# Reshaping a minibinder against ribosome-recycling factor

A loop phenylalanine lies at the heart of this site on ribosome-recycling factor from Roseiflexus sp., offering its aromatic ring to a 70-residue helical minibinder.

Target sequence: MVNDVLREAESRMKKATEALRNHLATIRTGRASPALVEHLHVEAYGATLPLNQLATITVPEPRLLVIQPFDANTVKAISKAIMNSELGITPTDDGRVIRLAIPQLTEARRKELTKLVRARVEESKIALRNIRREALEDLRDLEHEKMISEDEHRRAQEKLQELTDRFVRELDHIGATKEAEVMEI

Starting binder: GEPSFAARMLATFKMFIERGADAESLRQGYENNRETHKKKENREMYGMSEEEAERAFAELDALLRALEAQ

Predicted complex (target, then binder):
């Protein structure tokens, strides 16, 4: 009875948290990441392969991608694939290593993204509060129907509050991490 | 399972050799990647321990030595 209410609330709070993660992942910050290029298709030796099979991709600086090909003869093919992509960044190479300089966000864009992140976190907190409210109603109904005691109801409310507080802290952490990413760039 | 980065790297070198890649260009890529993976943060990005990296590059070195001896 109580455990089912708490388990359902926790499941819904997990889903709200993952929805926030997914929403924030769509916010592009201009930060260098292997994900920007790792699946680009490169033609080498009669085969077409994703870049992550042909090179080590590293991020030594927040706005710098470095591509270290496994075979030095593939440098030009990799550069061509990047040039032909929708990335819009001209690679530089020294015949051995390929470098991509990711443009810095403008101050205006940075402020806009910070505001968006904060709005998404607040929306997620509202969802958590609604989940808690519905679970509280379920617990109240169980006591009213005499399926649990007053003591059981009170203890369940405390557990629900502890659960809610834990997820609120997680949402704040997710948001703060994304804001730090935006400010670093 | 996904194959490890070390397994993917080894498989790619073998495929390049089968398709006629030049030994000197593969040796250059080997050296550059060996240096890159000496840094702990780069190994961690790809989930390789220091020991796993040492074994992978030793296996690649042996592969390249055999190619260079032809």

That phenylalanine is target F70, and binder helix 1 surrounds it with F5, M9, T12 and F13. Further along, binder F16, R19 and A21 gather around target Y45. Helix 2 follows the target from Q68 to N73, while helix 3 meets the strand carrying target T56. Below, residues belong to the binder unless assigned to the target.

All structures here are predicted, and every effect reflects a computed assessment of the interface, not a measurement.

## Step 1: Positions 28 and 29

Changing Q to R at position 28 and G to M at position 29 sharply decreases predicted affinity relative to the starting design. In helix 2, Q28 rests against target A72 and R96, while G29 skims target P69 and F70. The variant cannot be placed reliably. Arginine may repel target R96, or methionine may not fit where glycine does.

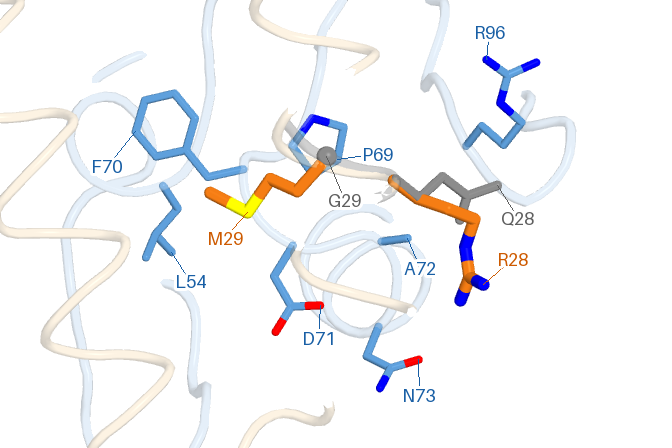
Q to R at position 28 and G to M at position 29, overlaid on the earlier pose near target F70, A72 and R96, with old side chains gray, new ones orange and target residues blue. Dashes in these pictures mark polar contacts in a single prediction; the description keeps to bonds found in a majority of the models.

## Step 2: Positions 8 and 25

With R to Y at position 8 and S to K at position 25, the design ranks far worse than the start. R8 only grazes target N52, but S25 in helix 2 hydrogen-bonds to target D71, A72 and N73. No dependable arrangement emerges, possibly because a long lysine crowds this close approach.

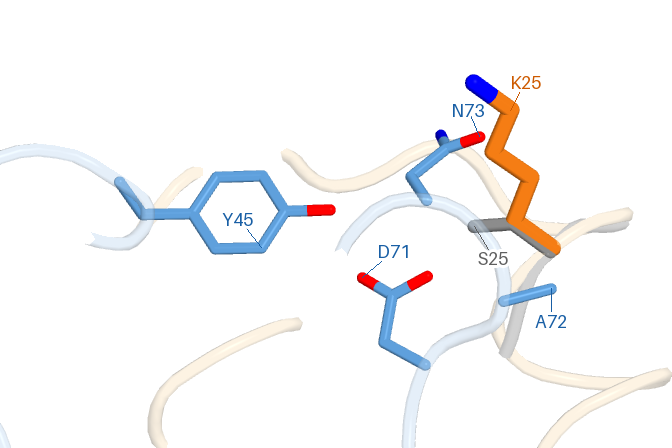
S to K at position 25, overlaid on the earlier pose beside target D71, A72 and N73.

## Step 3: Positions 25 and 39

Substituting S to G at position 25 and K to D at position 39 greatly increases predicted affinity. G25 gives up serine's hydrogen bonds to target D71 and N73 but keeps the backbone bond to target A72. Meanwhile, F16 gains packing against target T74, and D22 a hydrogen bond to target N73.

Removing the side chain may let the surfaces settle closer. Loop position 39 makes no lasting contact before or after, though its contribution cannot be excluded. Both substitutions are carried forward in the best design so far.

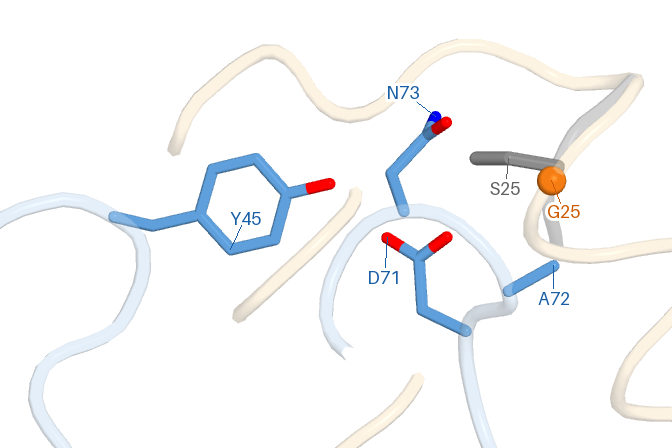
S to G at position 25, beside target D71, A72 and N73.

## Step 4: Positions 19 and 30

The pair R to V at position 19 and Y to L at position 30 is predicted to be highly damaging. R19 in helix 1 lies against target Y45 and hydrogen-bonds to its backbone, whereas Y30 only brushes target F70. The new placement is uncertain, but valine has neither arginine's reach nor its side-chain hydrogen-bond donors.

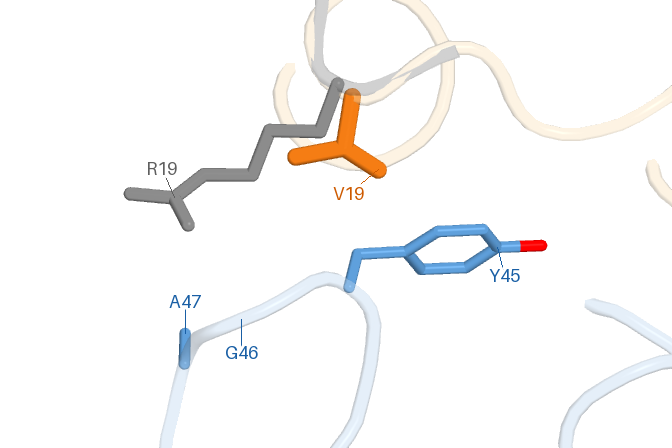
R to V at position 19, overlaid on the earlier pose near target Y45, G46 and A47.

## Step 5: Positions 22 and 26

After D to Y at position 22 and L to P at position 26, the modelled interface deteriorates severely. Loop residue D22 normally bonds to target N73, and L26 leans on target D71. The variant's contacts are unresolved. Proline lacks a backbone amide hydrogen and may distort helix 2, while tyrosine may be too bulky to replace aspartate.

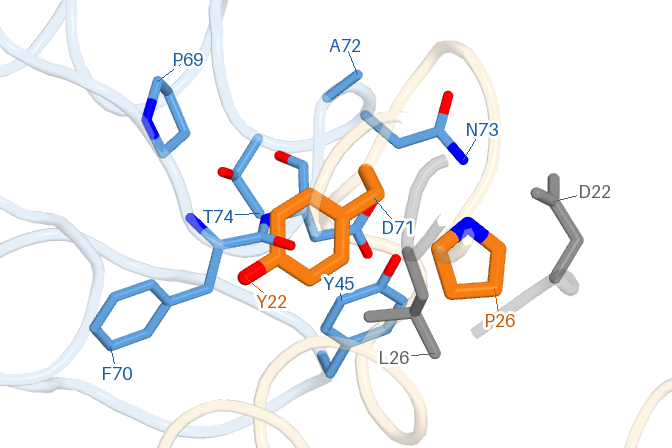
D to Y at position 22 and L to P at position 26, overlaid on the earlier pose near target D71 and N73.

## Step 6: Positions 19 and 46

Together, R to Y at position 19 and Y to S at position 46 are predicted to destabilize the complex greatly. Y46 anchors helix 3 against target T56 and bonds to the backbone of target I57, a span serine probably cannot bridge. R19's hold on target Y45 is also at risk, and no trustworthy geometry emerges to separate these explanations.

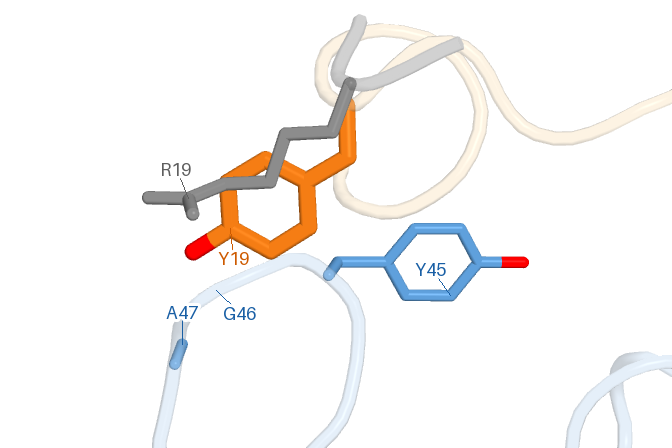
R to Y at position 19, near target Y45, G46 and A47.

## Step 7: Positions 5 and 32

Predicted affinity decreases steeply with F to L at position 5 and N to H at position 32. Leucine only skims target F70, where phenylalanine sits snugly. Histidine rests on target R96 without asparagine's hydrogen bond, and H37 loses its bond to target T56. These losses apparently outweigh new contacts from R8 to the backbone of target N52 and from T36 to target Q68.

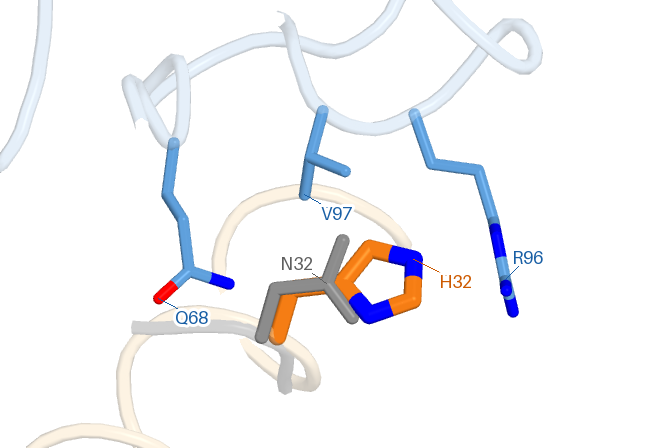
N to H at position 32, near target Q68, R96 and V97.

## Step 8: Positions 16 and 21

A variant carrying F to L at position 16 and A to S at position 21 ranks far worse. F16 spans target Y45, L54, D71 and T74, but leucine retains only target Y45. Serine trades alanine's packing on that tyrosine for a hydrogen bond to target D71, and D22 now sits near this same acidic residue. Poorer filling and charge repulsion could both contribute.

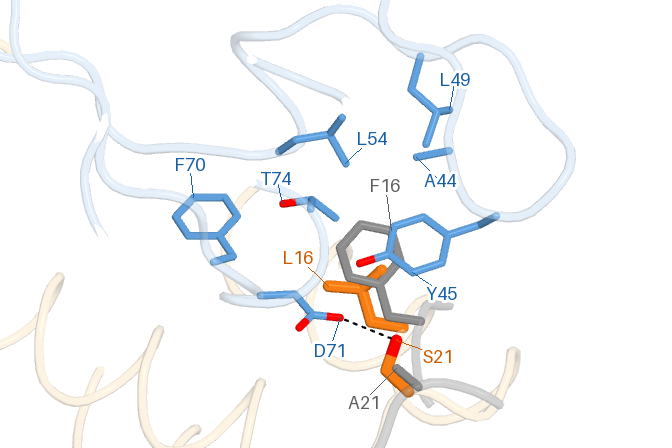
F to L at position 16 and A to S at position 21, among target Y45, L54, D71 and T74.

## Step 9: Positions 22 and 45

With D to E at position 22 and M to W at position 45, the modelled interface deteriorates. Tryptophan in helix 3 settles against target P34, which methionine only grazes. However, the longer glutamate loses the hydrogen bond to target N73, and F16 leaves target T74. Extra packing at the edge seems not to compensate.

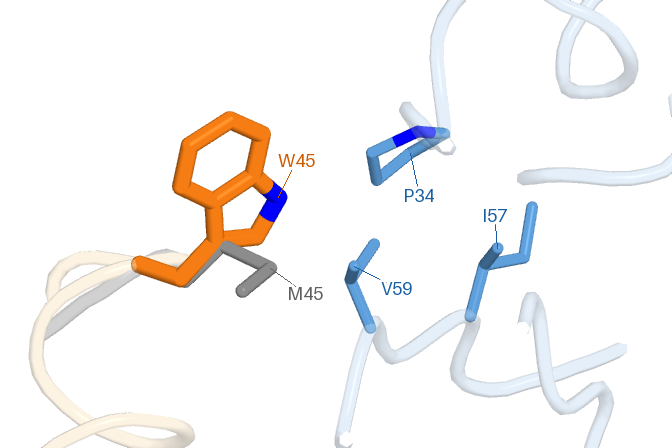
M to W at position 45, near target P34, I57 and V59.

## Step 10: Positions 29 and 46

Combining G to K at position 29 with Y to S at position 46 is predicted to be very damaging. G29 lightly touches target P69 through A72, probably leaving little room for lysine, and serine removes the ring that meets target T56. The binder finds no convincing placement. Both positions have appeared in earlier losses, but never alone.

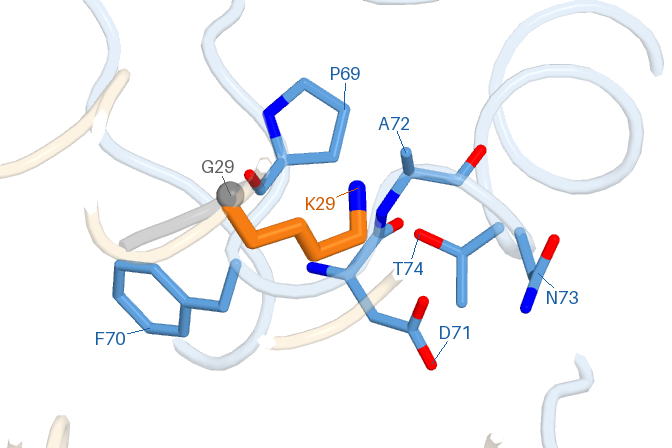
G to K at position 29, overlaid on the earlier pose along target P69 through T74.

## Step 11: Positions 13 and 15

Changing F to R at position 13 and M to F at position 15 greatly decreases predicted affinity. R13 still contacts target F70, and F15 keeps target L49 while adding target A47, although F16 loses target T74. These contacts hardly explain so large a drop. Partly burying arginine's charge is one possible cost.

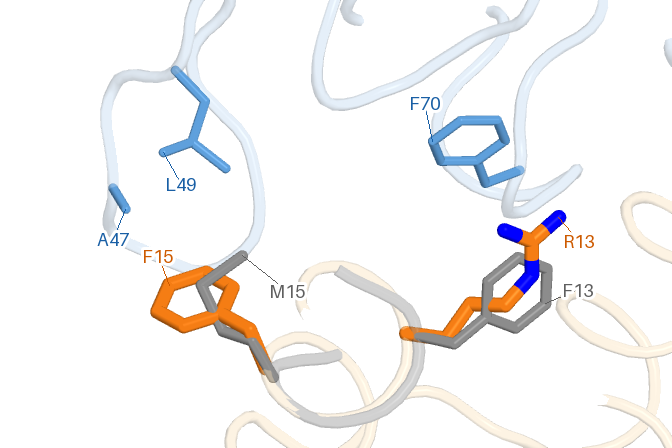
F to R at position 13 and M to F at position 15, near target A47, L49 and F70.

## Step 12: Positions 13 and 25

The substitutions F to Q at position 13 and G to N at position 25 are predicted to destabilize the complex severely. Glutamine removes an aromatic partner of target F70, and asparagine adds bulk where the backbone bonds to target A72. Either could matter, since the resulting arrangement is unreliable.

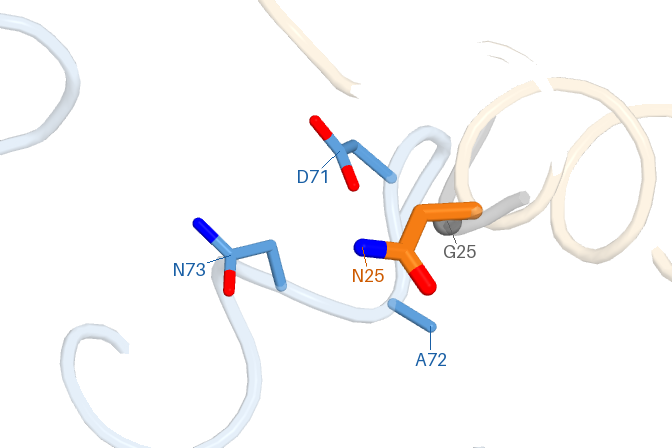
G to N at position 25, beside target D71, A72 and N73.

## Step 13: Positions 19 and 25

With R to T at position 19 and G to A at position 25, the design ranks far worse. Its contacts cannot be assigned with confidence. Threonine is probably too short to reproduce arginine's hold on target Y45, and even alanine's methyl group may hinder the approach to target A72.

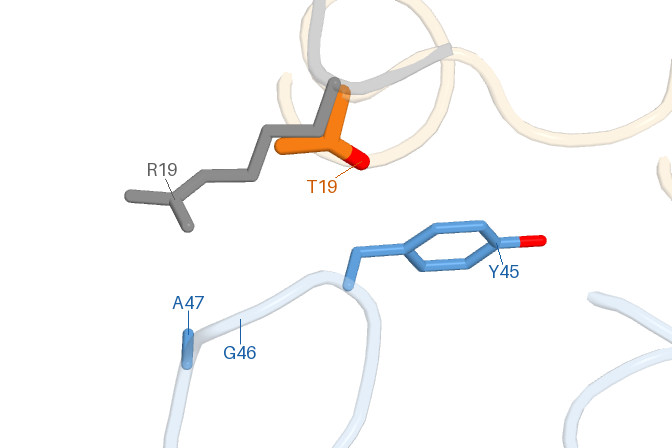
R to T at position 19, overlaid on the earlier pose near target Y45, G46 and A47.

## Step 14: Positions 12 and 16

After T to Y at position 12 and F to K at position 16, the modelled interface deteriorates sharply. Tyrosine keeps target F70 and adds target L49 and L54, but forfeits threonine's bond to the backbone of target Q53. Lysine forms a salt bridge with target D71 while abandoning target Y45, L54 and T74.

Although Q28 gains packing on target R96, M15 loses its packing on target L49, as do R19 and A21 on target Y45. A charge pair seems a poor exchange for this cluster.

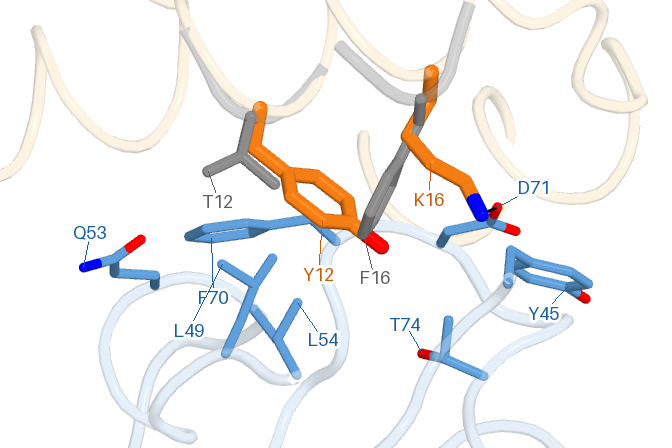
T to Y at position 12 and F to K at position 16, among target Y45, Q53, L54, F70 and D71.

## Step 15: Positions 8 and 32

The pair R to Q at position 8 and N to V at position 32 is predicted to be advantageous. Q8 rests against target Q53, where R8 only grazes target N52. V32 exchanges a hydrogen bond to target R96 for packing against target Q68, R96 and V97. F16 also reaches target A44, Q28 lies against target R96, and T36 switches from bonding to packing with target Q68.

Valine plausibly suits this patch because even glutamine and arginine have nonpolar stems, though neither substitution is tested alone. Both are carried forward in the best design so far.

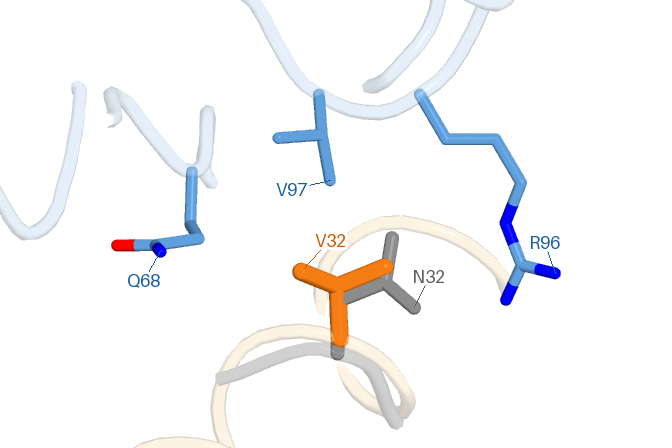
N to V at position 32, near target Q68, R96 and V97.

## Step 16: Positions 5 and 33

Substituting F to D at position 5 and N to I at position 33 sharply decreases predicted affinity. Aspartate puts a charge where F5 covers target T56 and F70. Isoleucine's side chain cannot reproduce N33's hydrogen bonds to target T56 and the backbone of target Q68 and P69. Either change might explain why no reliable complex emerges.

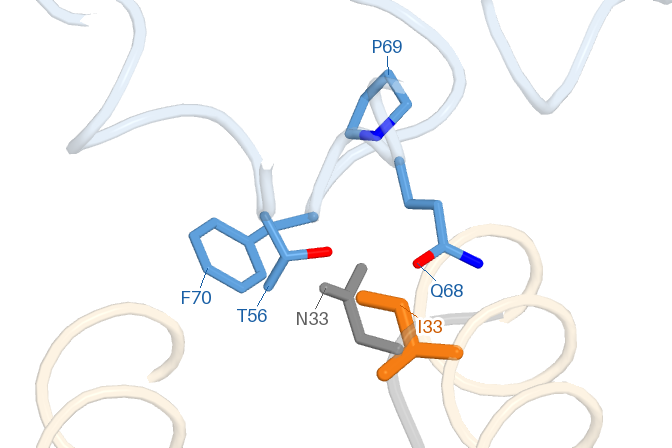
N to I at position 33, near target T56, Q68, P69 and F70.

## Step 17: Positions 20 and 26

A design with G to Y at position 20 and L to N at position 26 ranks far worse. G20 sits in a loop just touching target Y45, and L26 rests on target D71. The variant's placement is doubtful. The loop may need glycine's flexibility, or polar asparagine may be a poor substitute for leucine's packing.

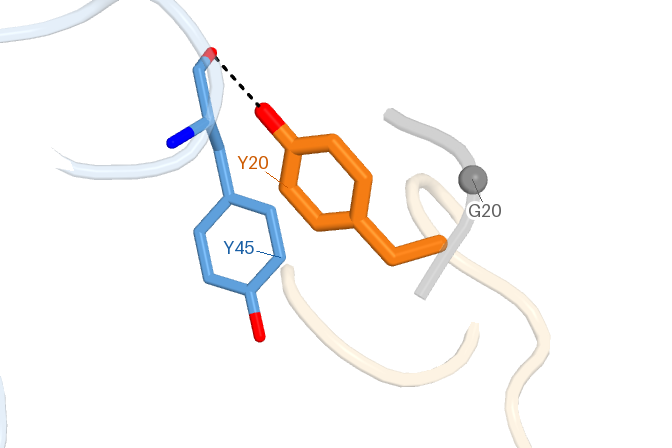
G to Y at position 20, beside target Y45.

## Step 18: Positions 28 and 37

Changing Q to Y at position 28 and H to T at position 37 is predicted to destabilize the complex. Tyrosine keeps glutamine's partners, target A72 and R96, but threonine loses histidine's hydrogen bond and packing with target T56. T36 regains its bond to target Q68, while F16 leaves target A44. The shorter reach at position 37 is a plausible cause.

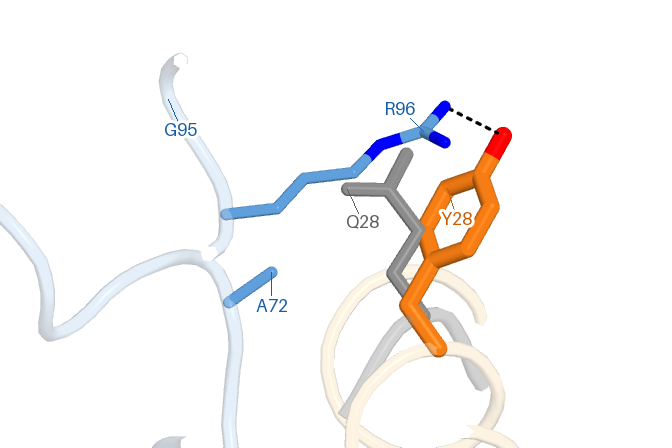
Q to Y at position 28, near target A72, G95 and R96.

## What this target wants from a binder

The best design overall comes from step 15. It carries R to Q at position 8, S to G at position 25, N to V at position 32 and K to D at position 39. It ranks far better than the start, and its interface is confidently predicted.

Final binder: GEPSFAAQMLATFKMFIERGADAEGLRQGYEVNRETHKDKENREMYGMSEEEAERAFAELDALLRALEAQ

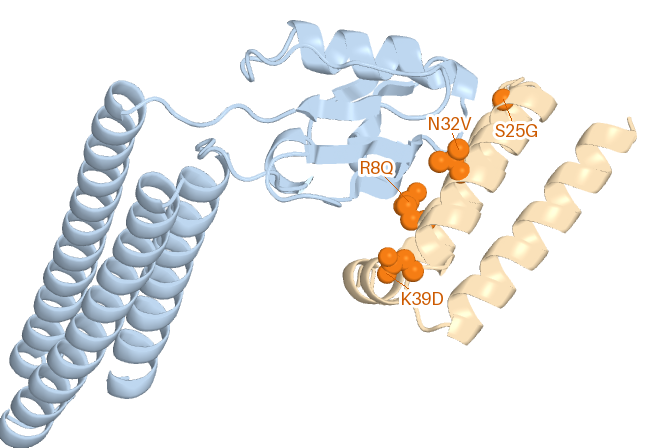
The whole final complex, with the target pale blue, the binder pale orange and side chains that differ from the start as orange spheres.

Because substitutions come in pairs, preferences at single positions remain inferences. The predictions favor a largely hydrophobic cradle of F5, M9, T12 and F13 around target F70, an aromatic F16 spanning target Y45 and L54, and a long hydrogen-bond donor at position 19. Along helix 2, they favor glycine at positions 25 and 29, leucine at 26 and compact valine at 32. They also favor keeping the hydrogen bonds from T12 to target Q53, from D22 to target N73, and from N33, H37 and Y46 around target T56.

The predictions disfavor bulk against the target loop from F70 to D71 and its neighbors, proline in helix 2, charged or smaller replacements for the interface phenylalanines, and shortening the side chains at positions 19, 37 and 46.